Biochemist: The target is a stress-response A/B barrel domain-containing protein from Bacteroidota: MKEEPVRHIVVLKFKDGASKEKVQQITDAFASLERKIPGITSFEHGVNNSQENLNKGFTHVFMVTFENIKARDAYLPHPEHQKFVELLTGSGILEDLFVVDFSLKLKK

The starting antibody Fv, numbered sequentially along each chain (H: heavy, L: light, target residues unprefixed), is: VH: EVQLVESGGVLVKPGGSLKLSCAASGFKLRFFAMSWVRQTPEKRLEWVATIRPLGDITYYTDDVKGRFTVSRDNARNNLFLQMSHLRSEDTGIYYCSRSRFGIGFDFWGRGTTLTVSS VL: DIQMTQSPTSLSVSVGETVTITCRISENIDGYLAWYQQKEGKSPQLLVYAANYLADGVPSRFSGSGSGTQYSLKINSLQSEDFGNYYCQHYYNYPLTFGGGTKVEIK

Predicted complex (target, then binder):
């Protein structure tokens, strides 16, 4: 009956020598979307600390949880999200990213 | 500054082939879906093709399927449209455009003109 | 394919007038609609996306509205630089389709 939450995982790879200040600016801007865009139920992020060396140069992980698919779909065109995308992709410090979205399968 | 510059449009006889190019600058192509849109002599806009950021998924309008192939070279920031079996109704100005999910086409190139005439 | 019917096909208006262009759509597109402006001899430019958000740099005299199967573009107090062609476009599903265009010209 109720729609399943959606997890939106964004993983960033920054260029060698990327400014720590710019990386922090991006992190803060991304985090701020939770208070600016409706339908986000949690925002979590961190820096890779795996010792297996299988991260392929990706270091920063962000997980946005939406209340449902409709909330995720509304987030993508939202003007605040678009401002963040321009900041991120125009920063000059982003080498690569990948994104995975999935609906949370809840066990009862 | 974001720029998209198309090239390769010429006069071609029906049945001919042609490859259009689009050079992107001011952004990394690999982060965006890219599209070709054409404008007919009657000024109608027609979506032609879209290719996703990784190049693994392409979409085409029905009347170009099997004749046109969209491709991208992310390392060189170039988008291409390979066209074959050209028809007079393919005549128009061809634009490359950038898109993001939920936005439509947020930047358009300058256009390159294809004329298919005997 | 989703059909898009744009009206009027042309308008003859004076500077300072308010213009409304309507896009009627054959099925619900859930607000996935854009408006483009094309000035004579230029490429199209995005004005409005997601039915009612203005693209960066677009003057506030432009506004988009609507939902479901009917959408409108409004130009308040039209300026001389606003003459040209206007197109609606859906991006709800493939194929993507455009309206037939509206020519806005000086009276």
């Amino acid at each position: 009956m109720k729609e399943e939450p959606v997890r939106h995982i964004v993983v960033l790879k920054f260029k060698d020598g990327a400014s720590k200040e710019k990386v922090q600016q991006i992190t803060d801007a991304f985090a701020s979307l939770e208070r600016k865009i409706p339908g986000i139920t949690s925002f979590e992020h961190g820096v890779n600390n795996s010792q297996e060396n299988l991260n392929k140069g990706f270091t920063h992980v962000f997980m946005v949880t939406f209340e449902n698919i409709k909330a995720r779909d509304a987030y993508l065109p939202h003007p605040e999200h678009q401002k963040f995308v321009e900041l991120l992709t125009g920063s000059g410090i982003l080498e690569d990213l990948f994104v995975v979205d999935f609906s949370l399968k809840l066990k009862k | 500054e974001v720029q998209l510059v198309e090239s390769g449009g010429v006069l071609v006889k029906p049945g001919g082939s042609l490859k259009l190019s689009c050079a992107a600058s001011g952004f990394k192509l690999r982060f965006f879906a890219m599209s070709w849109v054409r404008q007919t002599p009657e000024k109608r806009l027609e979506w032609v093709a879209t290719i996703r950021p990784l190049g693994d998924i392409t979409y085409y309008t029905d009347d170009v399927k099997g004749r046109f192939t969209v491709s991208r070279d992310n390392a060189r920031n170039n988008l291409f449209l390979q066209m074959s079996h050209l028809r007079s109704e393919d005549t128009g100005i061809y634009y490359c455009s950038r898109s993001r999910f939920g936005i439509g086409f947020d930047f358009w190139g300058r256009g390159t003109t294809l004329t298919v005439s005997s | 394919d989703i059909q898009m019917t744009q009206s009027p096909t042309s308008l003859s208006v004076s500077v300072g007038e308010t213009v409304t262009i309507t896009c009627r759509i054959s099925e619900n597109i859930d607000g996935y609609l854009a408006w483009y402006q094309q000035k004579e001899g230029k490429s199209p430019q995005l004005l409005v996306y997601a039915a009612n958000y203005l693209a960066d740099g677009v003057p506030s005299r432009f506004s988009g509205s609507g939902s479901g199967t009917q959408y409108s573009l409004k130009i308040n107090s039209l300026q001389s630089e606003d003459f040209g062609n206007y197109y609606c476009q859906h991006y709800y599903n493939y194929p993507l389709t455009f309206g037939g265009g509206t020519k806005v010209e000086i009276k």

Structural biologist: Every structure and binding effect here, however plausible, is computed rather than measured.

Biochemist: The first variant has F to L at H:31, R to T at H:98, D to R at H:106 and Y to R at L:53. What do the original residues touch?

Structural biologist: H:F31 rests against T89, L94, D96 and L97, and L:Y53 against P79. H:R98 forms a salt bridge with E86, near the like-charged H:D106. The variant is less likely to bind, by the model, and has no reliable pose. Losing two aromatics and a salt bridge may outweigh any relief of repulsion.

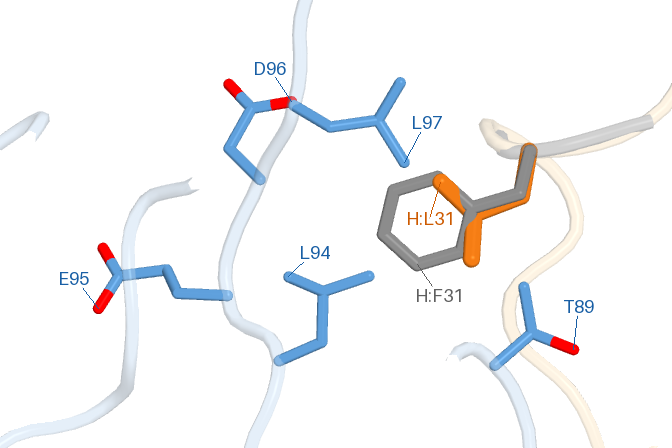
F to L at H:31 near T89 and L94 to L97, overlaid on the earlier pose, with old side chain gray, new orange and target blue. Throughout, dashed lines are the polar contacts of just the one model drawn; the text follows the consensus of the predictions, so the two can differ.

Biochemist: What about R to K at H:30, R to S at H:100, I to L at H:103 and Y to A at L:49?

Structural biologist: H:R30 hydrogen-bonds to the E95 backbone. H:R100 hydrogen-bonds to Q82, lies against V85 and pairs with E86. H:I103 contacts P77 and Q82, while L:Y49 grazes those two and P79. The model rates binding less likely. Its placement is uncertain, and no single change can be blamed.

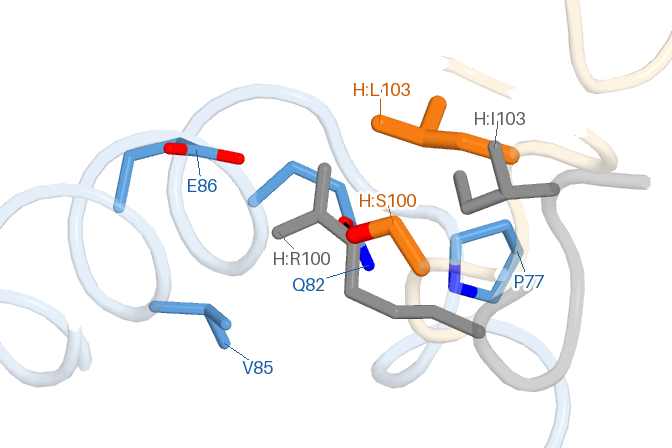
R to S at H:100 and I to L at H:103, with P77, Q82, V85 and E86.

Biochemist: And F to Y at H:101, G to V at H:102 and I to K at H:103, plus Y to L at L:53?

Structural biologist: In order, the old residues lean on L76, brush P77, contact P77 and Q82, and cover P79. Predicted binding is less likely, with no dependable pose. Replacing glycine could strain CDR-H3, and lysine may suit the proline surface poorly.

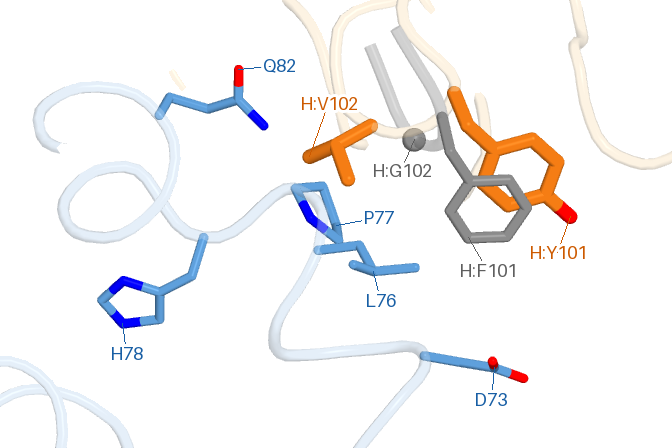
F to Y at H:101 and G to V at H:102, overlaid on the earlier pose near L76, P77 and Q82.

Biochemist: Next come R to L at H:100, D to E at H:106, Y to K at L:32 and Y to W at L:53.

Structural biologist: H:R100 engages Q82, V85 and E86, H:D106 sits near E86, L:Y32 skims D73, and L:Y53 meets P79. This is less likely to bind, by the model, and I have no trustworthy contacts to explain why.

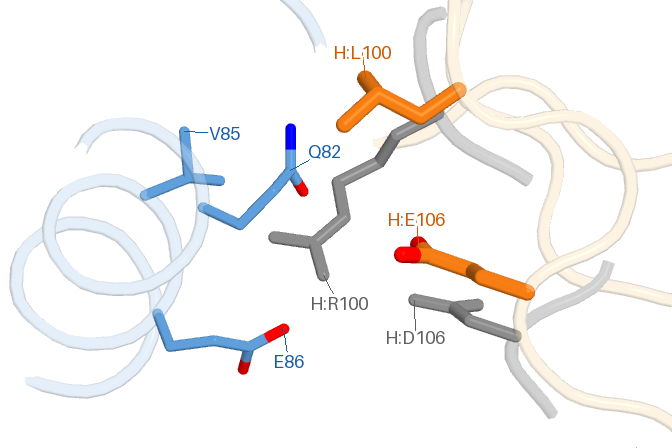
R to L at H:100 and D to E at H:106, with Q82, V85 and E86.

Biochemist: How about F to E at H:101, I to V at H:103, D to N at L:30 and Y to R at L:32?

Structural biologist: H:F101 lies on L76 and H:I103 on P77 and Q82. In CDR-L1, L:D30 has no lasting contact and L:Y32 just reaches D73. The model finds this more likely to bind, so it becomes the current lead. H:E101 keeps L76 and adds a backbone hydrogen bond to Q82, which H:V103 still contacts. L:N30 grazes D73, and L:R32 hydrogen-bonds to its backbone. The new bonds and a more positive loop beside acidic D73 plausibly help, though the four changes share the credit.

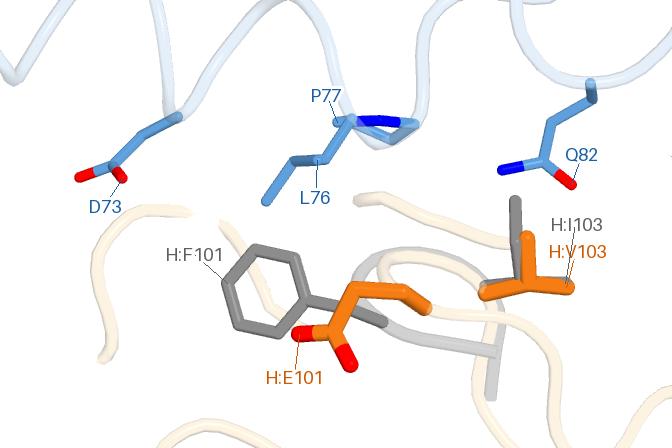
F to E at H:101 and I to V at H:103, with D73, L76, P77 and Q82.

Biochemist: On that lead, what about K to E at H:28, T to V at H:58 and F to P at H:105?

Structural biologist: H:K28 sits near the like-charged K15, and the other two have no steady target contact. Binding is far more likely, by the model, and this becomes the current lead. H:E28 only brushes T89, while H:V58 and H:P105 stay off the target. H:R30 trades a salt bridge with D96 for a hydrogen bond to the L94 backbone. Removing repulsion may help, as might proline shaping CDR-H3, but neither is isolated.

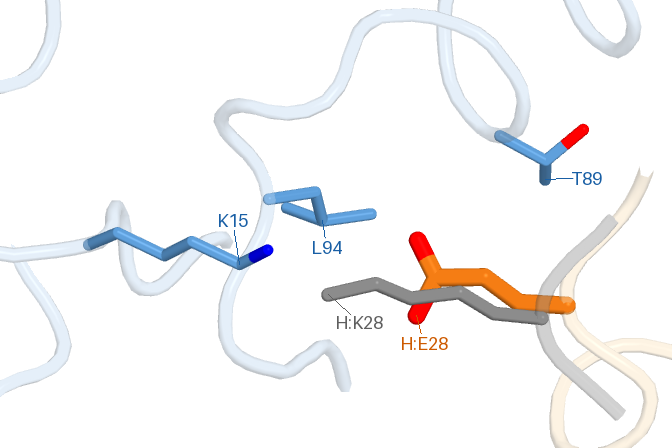
K to E at H:28, with K15, T89 and L94.

Biochemist: Then R to V at H:100, D to N at H:106 and R to E at L:32?

Structural biologist: H:R100 bonds to Q82 and E86, H:D106 now has no steady contact, and L:R32 holds the D73 backbone. The prediction is that binding becomes less likely. H:V100 and H:N106 merely skim Q82 and E86 respectively, L:E32 loses contact, and H:E101 drops its Q82 bond. Glutamate cannot donate arginine's hydrogen bond and may be repelled by D73.

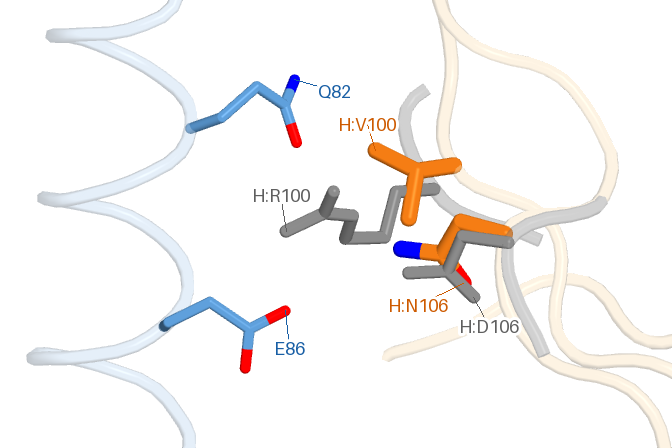
R to V at H:100 and D to N at H:106, with Q82 and E86.

Biochemist: What happens with R to S at H:30 and N to F at L:30?

Structural biologist: H:R30 hydrogen-bonds to the backbones of L94 and E95, and L:N30 lightly touches D73. By the model, the pair is far less likely to bind. Neither replacement holds a contact, and L:R32 loses its D73 bond, although H:E28 gains a salt bridge with K15. Serine is probably too short to reach those backbone carbonyls.

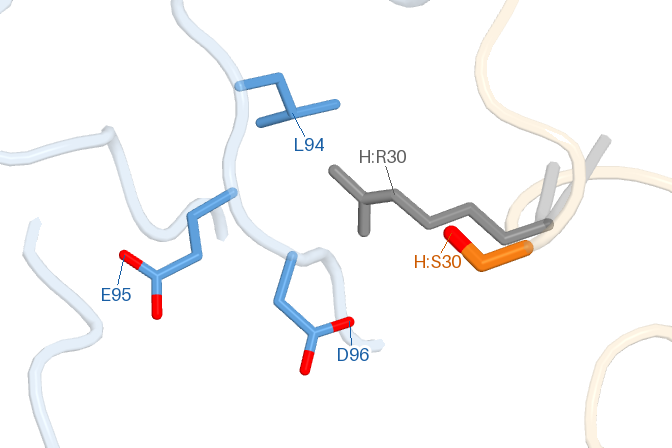
R to S at H:30, with L94, E95 and D96.

Biochemist: Consider F to G at H:31, R to F at H:100 and Y to F at L:49.

Structural biologist: H:F31 covers T89, L94 and L97, H:R100 bonds to Q82 and E86, and L:Y49 skirts P77, P79 and Q82. The model makes binding far less likely and settles on no clear pose. Glycine would leave the largely hydrophobic patch under H:F31 bare, which may contribute.

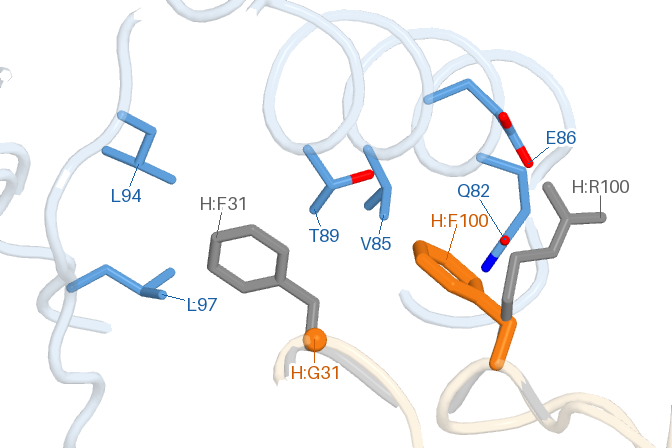
R to F at H:100 and F to G at H:31, overlaid on the earlier pose near Q82, E86, T89, L94 and L97.

Biochemist: And R to S at L:32 with A to V at L:50?

Structural biologist: L:R32 bonds to the D73 backbone, and L:A50 sits against P77. This variant is far less likely to bind in the prediction. L:S32 makes no steady contact. L:V50 keeps P77, but L:Y53 loses P77 and H78. Serine seemingly lacks the reach, and valine may crowd the tyrosine aside.

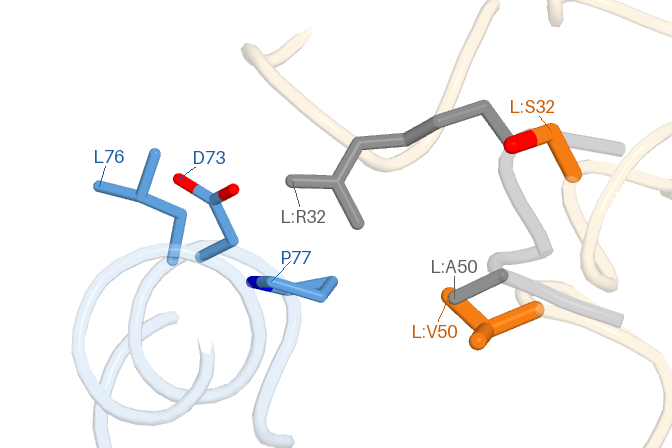
R to S at L:32 and A to V at L:50, with D73, L76 and P77.

Biochemist: What of E to G at H:28 and Y to F at L:53?

Structural biologist: H:E28 brushes T89, and L:Y53 spans P77, H78 and P79. Modelled binding is far less likely. H:G28 still brushes T89, while L:F53 keeps both prolines but loses H78. H:R30 swaps its L94 bond back for D96, and L:R32 releases D73. The hydroxyl or the acidic charge may help seat the Fv, but I cannot separate them.

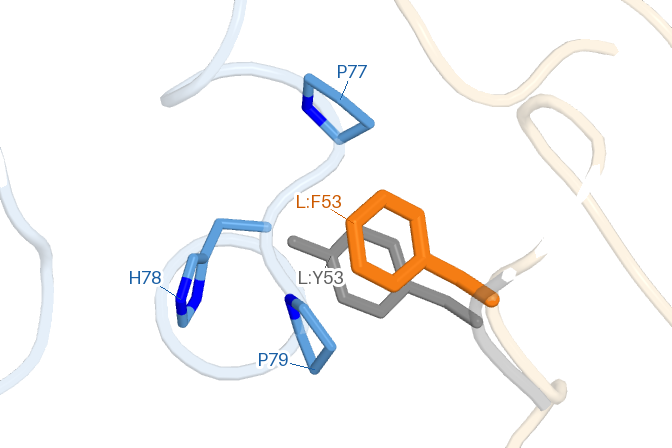
Y to F at L:53, with P77, H78 and P79.

Biochemist: Suppose we take R to Y at L:32 and Y to K at L:53.

Structural biologist: Those residues supply the D73 backbone bond and the packing along P77 to P79. The result is far less likely to bind, by the model, with no credible pose. Lysine probably cannot match a flat ring stacked against proline, and the arginine goes too.

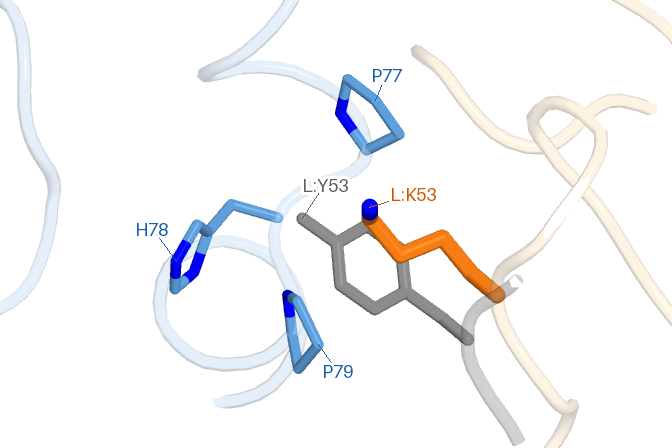
Y to K at L:53, with P77, H78 and P79.

Biochemist: How do F to W at H:31 and E to W at H:101 fare?

Structural biologist: H:F31 contacts T89, L94 and L97, while H:E101 touches L76 and makes a backbone bond to Q82. The model judges binding less likely. H:W31 extends over E95 and D96 as well, and H:W101 keeps the Q82 bond but leaves L76. L:R32 loses D73, so the larger rings may shift the Fv at a cost elsewhere.

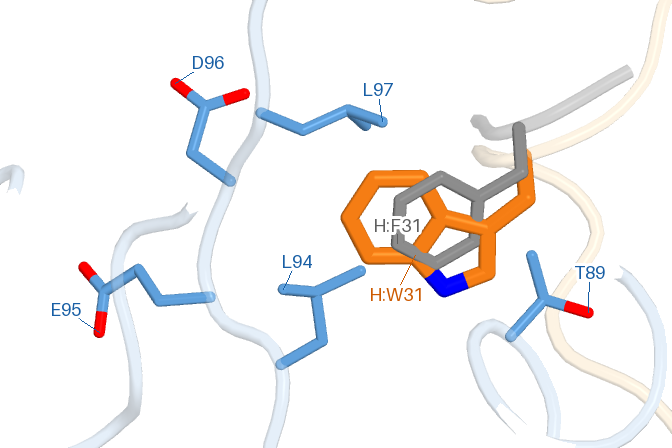
F to W at H:31, with T89 and L94 to L97.

Biochemist: Now E to K at H:28, F to L at H:31, R to E at H:100 and R to L at L:32?

Structural biologist: H:E28 grazes T89, H:F31 fills the L94 patch, H:R100 engages Q82 and E86, and L:R32 grips D73. Binding comes out far less likely in the model, and the pose is unresolved. Like charges would face both K15 and E86, one plausible cause among several.

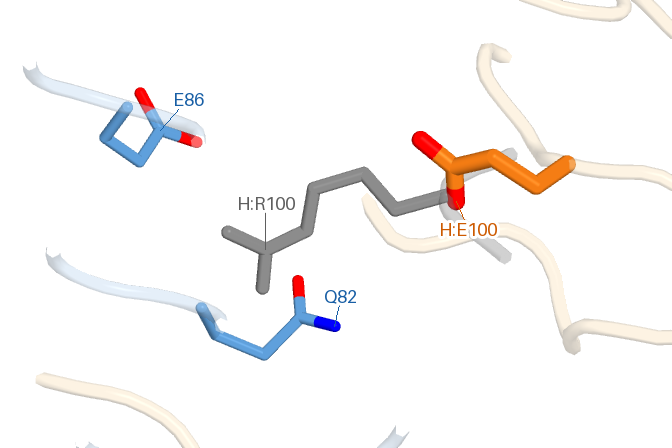
R to E at H:100, overlaid on the earlier pose near Q82 and E86.

Biochemist: What about G to Q at H:55 with R to S at H:100?

Structural biologist: H:G55, in CDR-H2, has no steady contact, and H:R100 has its Q82 hydrogen bond and E86 salt bridge. This is more likely to bind, by the model, and becomes the current lead. H:S100 only skims Q82 and H:Q55 stays off the target, but neighboring H:L54 now rests on L97. That packing may compensate, and H:R98 still pairs with E86. The same serine appeared in an earlier, less favored combination, so its own contribution is unclear.

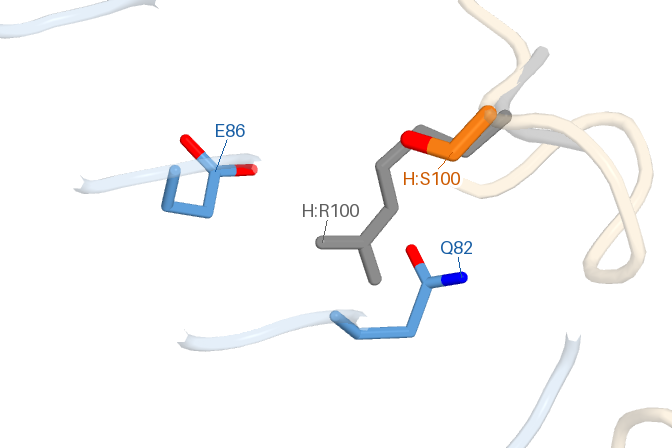
R to S at H:100, with Q82 and E86.

Biochemist: From there, F to G at H:31, G to M at H:102 and A to L at L:50?

Structural biologist: H:F31 lies across T89, L94 and L97, H:G102 brushes L76 and P77, and L:A50 abuts P77. The model considers binding far less likely and offers no firm pose. This may reflect both stripping the hydrophobic patch and crowding P77.

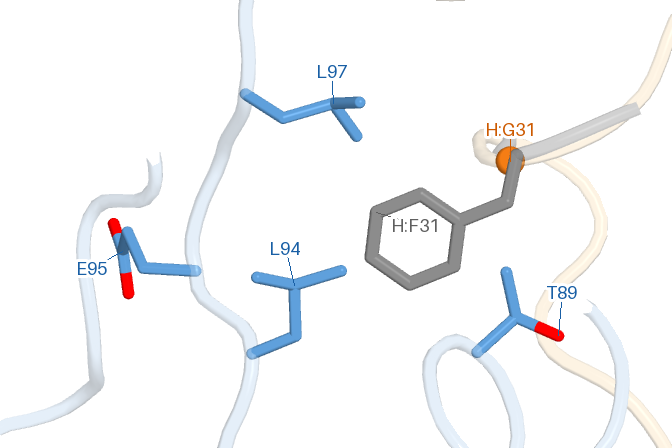
F to G at H:31, overlaid on the earlier pose near T89, L94, E95 and L97.

Biochemist: And F to Y at H:31, R to Y at L:32, Y to E at L:49 and A to S at L:50?

Structural biologist: H:F31 occupies the L94 patch, L:R32 bonds to D73, L:Y49 grazes P77 and P79, and L:A50 meets P77. It is far less likely to bind, by the model, without a convincing pose. More polar groups may suit these nonpolar surfaces poorly, and the arginine's bond is also given up.

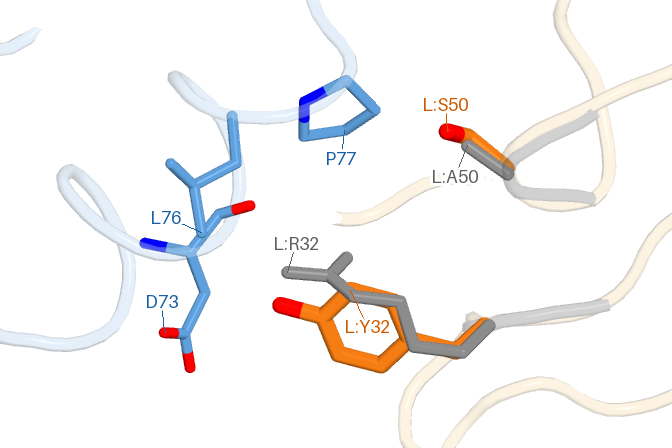
R to Y at L:32 and A to S at L:50, overlaid on the earlier pose near D73, L76 and P77.

Biochemist: Which design is best overall?

Structural biologist: The current lead, carrying H:E28, H:Q55, H:V58, H:S100, H:E101, H:V103, H:P105, L:N30 and L:R32. By the model, it is far more likely to bind than the start and has a confident interface. Its sequence is: VH: EVQLVESGGVLVKPGGSLKLSCAASGFELRFFAMSWVRQTPEKRLEWVATIRPLQDIVYYTDDVKGRFTVSRDNARNNLFLQMSHLRSEDTGIYYCSRSSEGVGPDFWGRGTTLTVSS VL: DIQMTQSPTSLSVSVGETVTITCRISENINGRLAWYQQKEGKSPQLLVYAANYLADGVPSRFSGSGSGTQYSLKINSLQSEDFGNYYCQHYYNYPLTFGGGTKVEIK

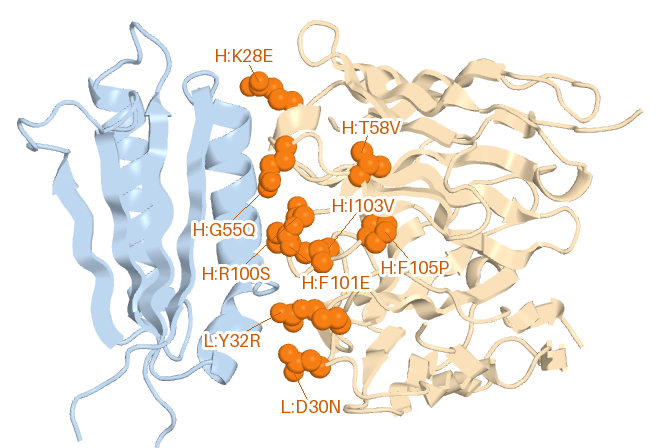
The final complex, target pale blue and binder pale orange, with changed side chains as orange spheres.

Biochemist: So what does this target want from a binder?

Structural biologist: The predictions favor nonpolar cover around T89, L94 and L97, supplied by H:F31, H:F32 and H:L54. They favor long hydrogen-bond donors, H:R30 for the L94 and E95 backbones and L:R32 for the D73 backbone, with L:N30 also bonding to D73. H:R98 pairs with E86, while a second arginine at H:100 appears dispensable. Q82 takes a backbone bond from H:E101 and packing from H:V103. The P77 to P79 stretch suits a small L:A50 and an aromatic L:Y53.

Because changes came in groups, the cautions are inferences: avoid positive charge near K15, negative charge facing D73 or E86, extra bulk at H:102 or L:50, and replacing H:F31, L:Y53 or the two backbone-binding arginines.